A minibinder on the helical face of a Bacillaceae ABC transporter

The starting design was an 82-residue helical minibinder that lay with its first helix along a largely helical protein from a Bacillaceae ABC transporter, possibly a single domain of it. All structures and changes in binding described here were computed, and none was measured.

Target sequence: MVEQKLLNIFENWEAELDQNEWYFRESFEELTEGLSAEEAFNAIPKICSVILKLNNSFLIGETIDFLHEIYNVADTTEIHSFLHEHLDEIQKHINQYSDDFGKNAFNGFKELIRLY

Starting binder sequence: MINLDSLSREQRLLLKRFAQRVVAAFKFIRRKARKRGNDDFEEVAELALSELGDDFELYAAYLGMSVDDLVEYVREKIEELQ

Structure prediction before any mutation:
């Protein structure tokens, strides 16, 4: 559900941003609206899966920032097992397809939650 | 003082992303600090800004802003959470 909703948000993102500069902020707020802390934590593997499907650097950066917001909704410092287990794969994908902004965002995210 | 009208659309979008990222980091750090009994807003805000220190130079360069102006903009976003 979260995965498909993110992909739908990204489908026509350039046109949507052309009409509304706040498109991503509003879309992400709507997506997190009504999520319990448990639902947000359980969404983490889906968000990681979206990162792995993207090869557009801007969208990868937006998704990394969304992952950070989801962790705050989850209200935990616990590292999700999927994220730890697939860290090398996710990092390799970001290294290959992201820009400096996305790479810095992910490094900051890893440091913040102490993901090694 | 930052003039947002001087930024391109792409620059404004990136600034919004960065501000959101800093606010998210602040909230995470504040949660950890409160678990340790620390509810000092200014101390937690400075810690959040320090954690992102190297990133300010990268973003400021792309946005055509001084580092000081970017820090001030982001600090204002954090202060909205007080």
């Amino acid at each position: 559900m979260v995965e498909q909703k993110l992909l739908n948000i990204f489908e026509n993102w350039e046109a949507e941003l052309d009409q509304n500069e706040w498109y991503f902020r509003e879309s992400f707020e709507e997506l997190t609206e009504g999520l319990s802390a448990e639902e947000a934590f359980n969404a983490i593997p889906k968000i990681c899966s979206v990162i792995l499907k993207l090869n557009n650097s801007f969208l990868i950066g937006e998704t990394i920032d969304f992952l950070h917001e989801i962790y705050n909704v989850a209200d935990t410092t616990e590292i999700h097992s999927f994220l730890h287990e697939h860290l090398d794969e996710i990092q390799k994908h970001i290294n290959q397809y992201s820009d400096d902004f996305g790479k810095n965002a992910f490094n900051g995210f890893k440091e913040l939650i102490r993901l090694y | 003082m930052i003039n947002l009208d001087s930024l391109s659309r792409e620059q404004r979008l990136l600034l919004k992303r960065f501000a959101q990222r800093v606010v998210a980091a602040f909230k995470f750090i504040r949660r950890k600090a409160r678990k340790r009994g620390n509810d000092d807003f200014e101390e937690v805000a400075e810690l959040a800004l320090s954690e992102l220190g190297d990133d300010f130079e990268l973003y400021a360069a792309y946005l055509g802003m001084s580092v000081d102006d970017l820090v001030e903009y982001v600090r204002e976003k954090i202060e909205e959470l007080q």

The binder's first helix presented basic side chains to an acidic surface: R9 paired with target D18, R12 and K16 with target E21, R17 with target D65, and R31 with target D75. Binder L13 rested against target L17, E21 and F58. From the second helix, L58, Y59 and Y62 joined L14 around target F101. Each set of changes was made to the working design, the best so far, and judged against it.

The first design combined L13Y, K16V and Y62L, and was a poorer predicted binder. Tyrosine 13 kept the leucine's contacts, reached target F24 and hydrogen-bonded to target E62. Valine 16, however, touched only target W22, giving up the salt bridge to E21, and leucine 62 no longer held target F101. Those losses may have outweighed the gain, though no one change could be blamed. The starting design was retained.

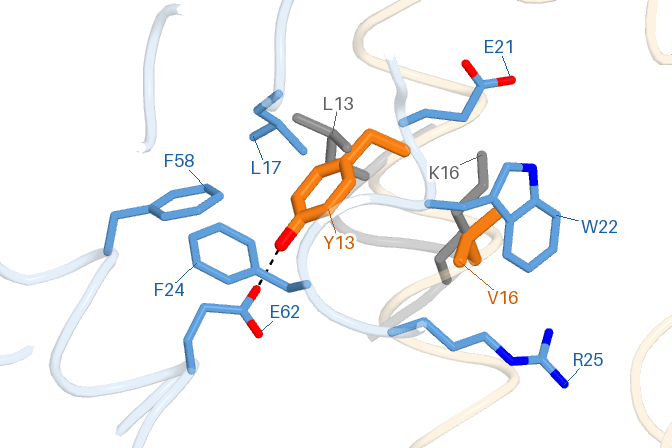
L13Y and K16V near target L17, E21, W22, F24, F58 and E62, with old side chains in gray, new ones in orange and target residues in blue. Each close-up shows one of several predicted models, with close polar atoms joined by dashes; some don't hold up in repeat predictions, and the text doesn't count them.

Y62F alone was predicted to be harmless but brought no gain, and was not kept. Phenylalanine lay against target F101 as tyrosine had, suggesting that this second-helix contact had little need of the hydroxyl group.

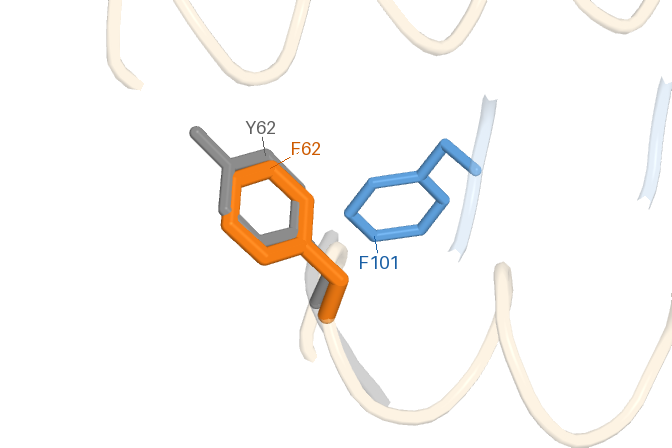
Y62F beside target F101.

A19Q gave a far better predicted binder. The alanine, in the first helix, had made no lasting contact, whereas glutamine hydrogen-bonded to target E21 and lay against target W22. An amide can donate to a carboxylate while the carbons behind it cover an aromatic ring, which plausibly suited this pair. The whole binder also shifted: R12 left target E21, R9 gained a salt bridge to target E14, and L13 moved from target L17 to W13. Some of the benefit may therefore have come from the new seating. This became the working design.

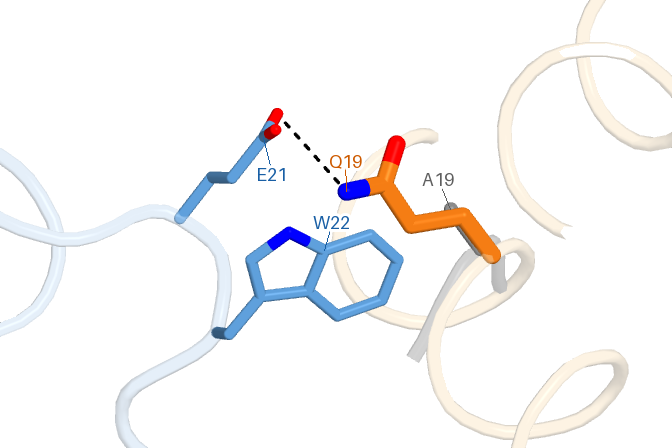
A19Q with target E21 and W22, the old binder superimposed on the new pose.

By the model, R17K made the binder much less likely to bind. Arginine, midway along the first helix, had lain across target F58, G61 and E62, hydrogen-bonding to the G61 backbone and pairing with D65. Lysine bonded to the F58 backbone and paired with E62 instead. Positive charge alone was evidently not enough to reproduce the arrangement made by the longer, flat-ended arginine. The change was discarded.

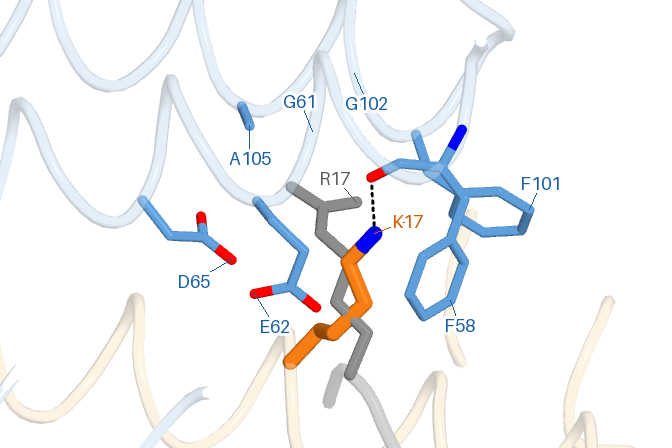
R17K among target F58, G61, E62 and D65.

Q20E, A24S and E80D together were predicted to be harmful, and none was kept. Glutamine 20 had hydrogen-bonded to target E62 and the backbone of target R25. Glutamate lost both bonds and set a negative charge beside E62, a likely source of the penalty. Serine 24 only grazed target R25 and E69, as alanine had, while shortening residue 80 in the third helix removed its close approach to the like-charged target E21.

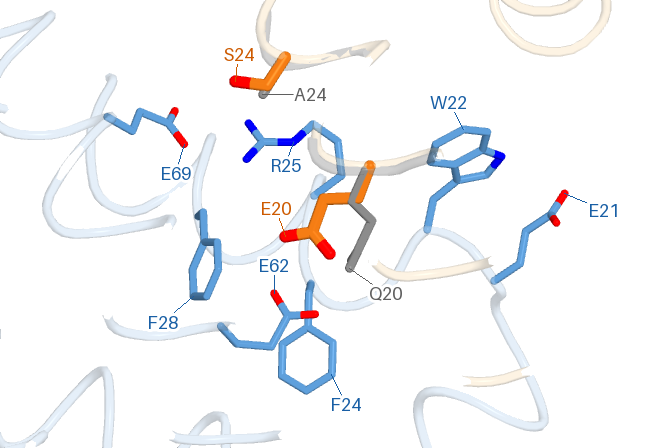
Q20E and A24S near target F24, R25, E62 and E69.

With R17M, L58Q and Y62F, predicted binding was about unchanged. Methionine gave up arginine's polar bonds and settled against target W13 and F58 as the binder shifted, while residues 58 and 62 both lost hold of target F101. Arginine 17 was thus not indispensable: a nonpolar chain may have compensated in a different seating, although the contacts did not fully explain why so many losses cost so little. The working design stayed as it was.

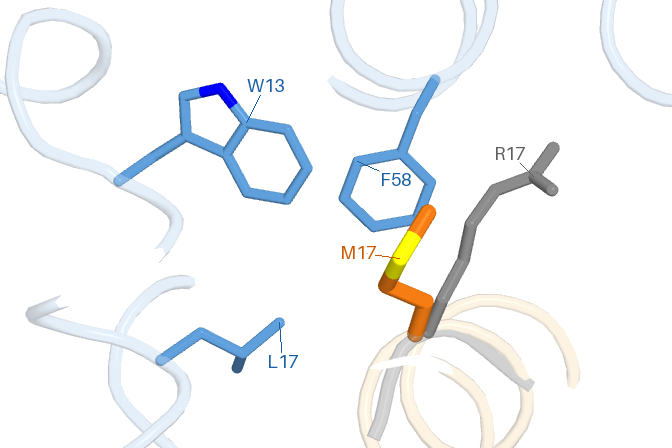
R17M with target W13, L17 and F58, the old binder superimposed on the new pose.

K16Y was predicted to be helpful. In the working design, lysine 16 no longer had its original salt bridge, but lay on target L17 and E21 and hydrogen-bonded to the L17 backbone. Tyrosine lost that bond and covered the same two residues, probably better with its broad ring; the small valine tried earlier had reached neither. Nearby, binder R12 paired with target D18 and L13 regained target L17. The change was carried forward alongside A19Q.

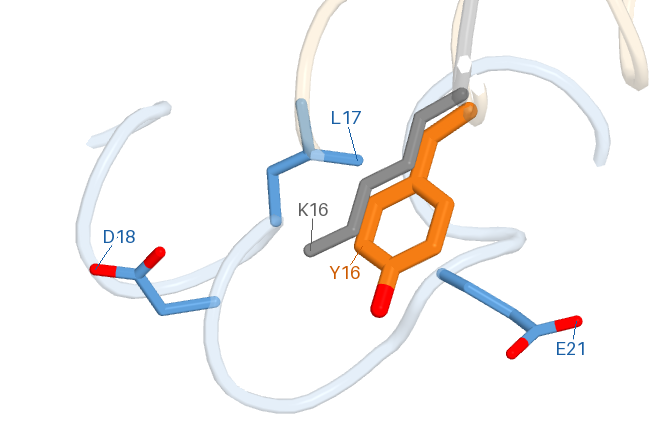
K16Y beside target L17, D18 and E21.

A design carrying Q20W, V23M and D55N was a poorer predicted binder and was set aside. Tryptophan 20 touched target W22, R25, F28 and D65 and still bonded to E62, but lost glutamine's hydrogen bonds to R25. Methionine 23 kept target W22 and lost R25, while asparagine 55 gained a hydrogen bond to target N104. Binder K27 also left target E29 for the like-charged R25. A poorer fit around R25 was one possible cause.

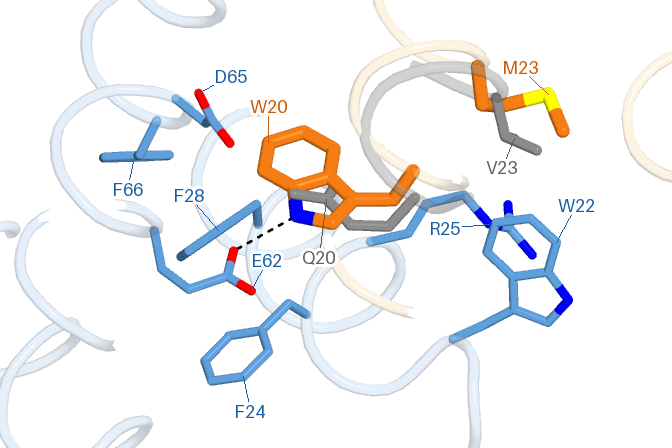
Q20W and V23M near target W22, R25, F28, E62 and D65.

L13E left predicted binding much the same and was not adopted. Glutamate kept the leucine's contacts with target W13, L17 and F58, presumably through its carbon stem. Its charge came close to target E14, and binder R9 lost its salt bridges to E14 and D18. The contacts did not explain why this was tolerated.

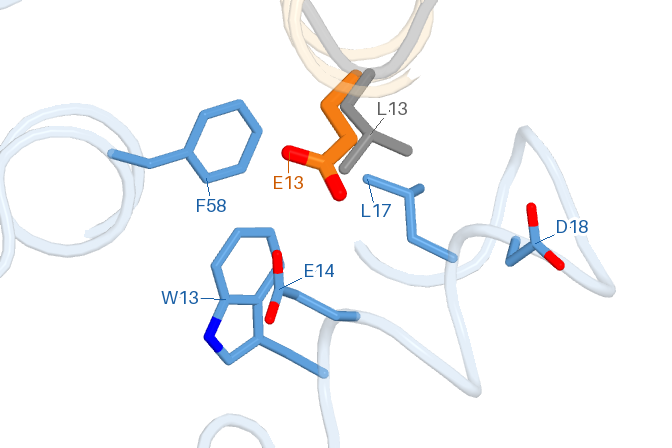
L13E among target W13, E14, L17, D18 and F58.

E51A was also neutral in the model. The second-helix glutamate had only brushed target H68 and alanine made no lasting contact, so there was apparently little to lose. The working design kept E51.

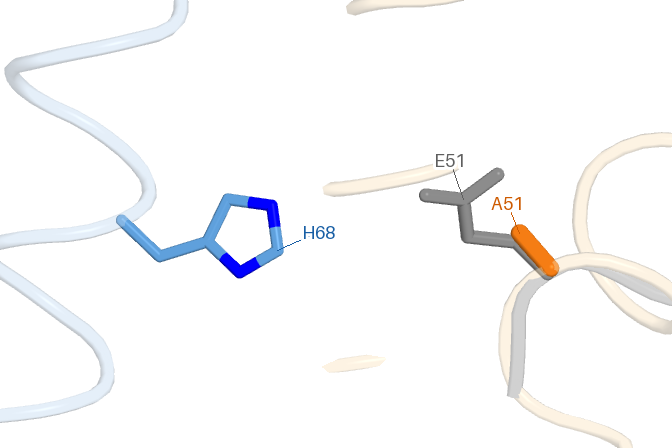
E51A near target H68.

K77P was predicted to be very harmful. Lysine had reached from the third helix to pair with target E21 and lie against W22, and proline did neither. Proline also lacks the backbone hydrogen that a helix uses for bonding, so it may have disturbed the binder's own structure. The binder shifted, with Y16 leaving target L17 and R9 losing its bridge to target E14. Lost contact and helix strain could not be told apart, and K77 was retained.

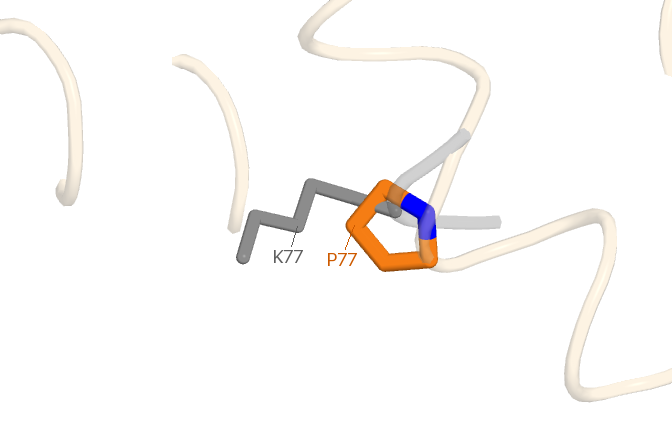
K77P, the old binder superimposed on the new pose, with no target residue near enough to be drawn.

The combination of I2V, Q20H and E43A was more likely to bind, by the model. Histidine 20 preserved glutamine's hydrogen bonds to target R25 and E62 and added contacts with W22, F24 and F28. A compact ring able to donate and accept hydrogen bonds seemed suited to a site both aromatic and charged, where glutamate and tryptophan had each lost bonds. Loop residue 2 and second-helix residue 43 had no lasting target contact before or after, making histidine the likeliest contributor, though it was not tested alone. All three changes entered the working design.

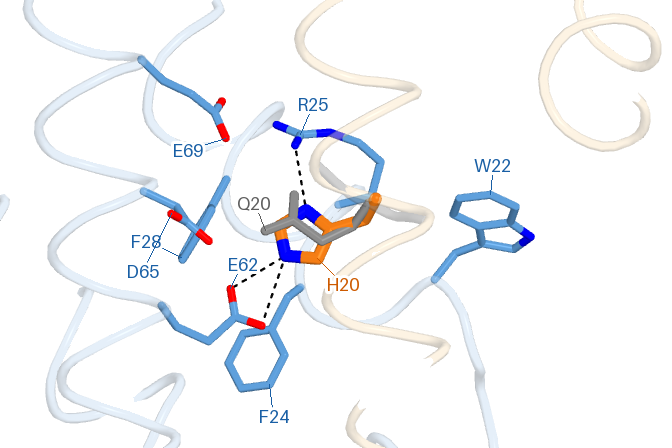
Q20H among target W22, F24, R25, F28 and E62.

L13R made no clear difference to predicted binding and was not kept. Arginine retained target L17 and F58, reached W13, and formed salt bridges with E14 and D18. Binder R9 meanwhile lost its bridge to E14, so the two arginines may simply have been sharing partners. Position 13 had now tolerated either charge.

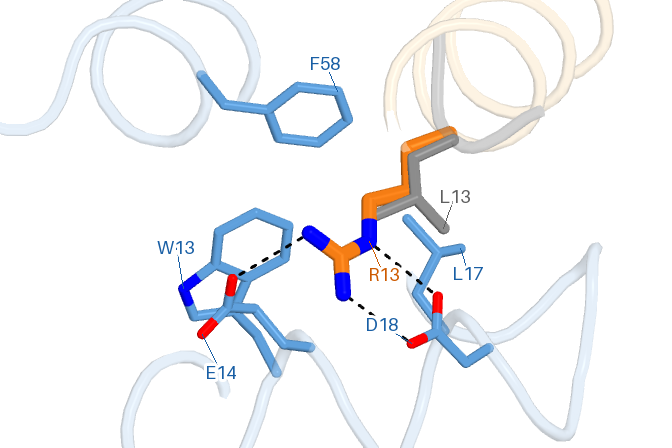
L13R among target W13, E14, L17, D18 and F58.

A25R, D54S and Y62F were together predicted to be harmless, with no advantage to carry forward. The binder's new arginine 25 touched target H68 without forming a salt bridge, residue 54 stayed clear of the target, and phenylalanine 62 again stood in for tyrosine against target F101.

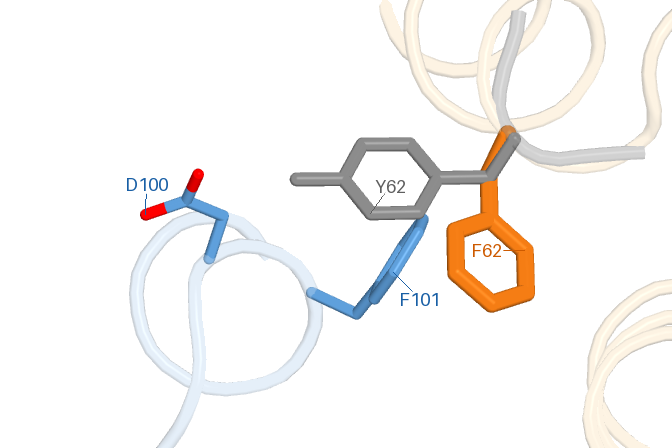
Y62F beside target D100 and F101.

R9H, F28L and Y73L yielded a poorer predicted binder and were dropped. Histidine 9 replaced arginine's salt bridges to target E14 and D18 with hydrogen bonds. Leucine 28 still touched target N72, and leucine 73 lost only a glancing contact with target E21. Putting a mostly neutral side chain against two acids could have been the cost, but L13E had broken the same bridges without a penalty, so the leucines may also have mattered.

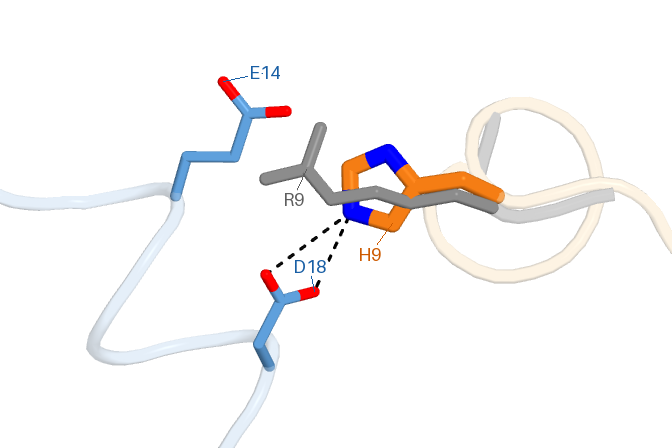
R9H beside target E14 and D18.

The design with R17H, H20E and L58Y was far less likely to bind, by the model. Histidine 17 touched target F58 and hydrogen-bonded to D65, but lost the salt bridge and the contacts with G61 and E62. Glutamate 20 lost target W22, F28 and its hydrogen bonds, and again faced the like-charged E62. Tyrosine 58 kept target F101 but not D100. The damage probably lay around E62, where two neighboring binder residues lost their hold at once. None of these changes was kept.

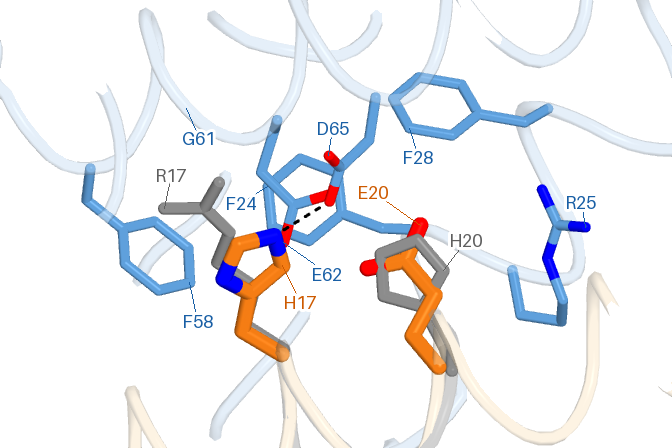
H20E and R17H near target F24, R25, F28, F58, G61, E62 and D65.

The best design overall carried I2V, K16Y, A19Q, Q20H and E43A. It was a far better predicted binder than the start, and its interface was modelled with confidence.

Final binder sequence: MVNLDSLSREQRLLLYRFQHRVVAAFKFIRRKARKRGNDDFEAVAELALSELGDDFELYAAYLGMSVDDLVEYVREKIEELQ

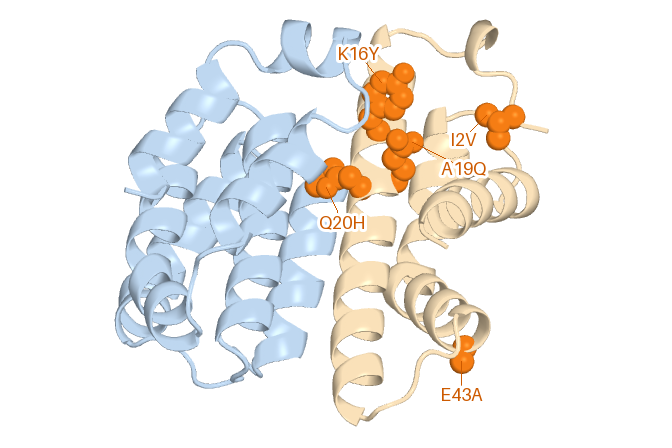
The final complex, with the target in pale blue, the binder in pale orange and side chains that differ from the start as orange spheres.

The predictions favored an interface carried by the middle of the binder's first helix, with side chains that combined packing and hydrogen bonding. They favored an aromatic ring at 16 over target L17 and E21, glutamine at 19 against target E21 and W22, and probably histidine at 20 between target R25, E62 and the nearby aromatics. Arginine suited position 17, reaching target G61 and D65, although methionine was tolerated in a shifted design. Supporting contacts came from binder R9 at target E14 and D18, K77 at target E21 and W22, and nonpolar side chains at 14, 58, 59 and 62 around target F101. Position 13 accepted either charge, 51 accepted alanine, and 62 accepted either tyrosine or phenylalanine.

The clearest things to avoid, by the model, were lysine at 17 and proline at 77. Designs with glutamate or tryptophan at 20, valine at 16, or histidine at 9 or 17 were also poorer predicted binders, though each carried other changes. On this acidic surface, the predictions rewarded well-placed rings and hydrogen bonds more than added positive charge.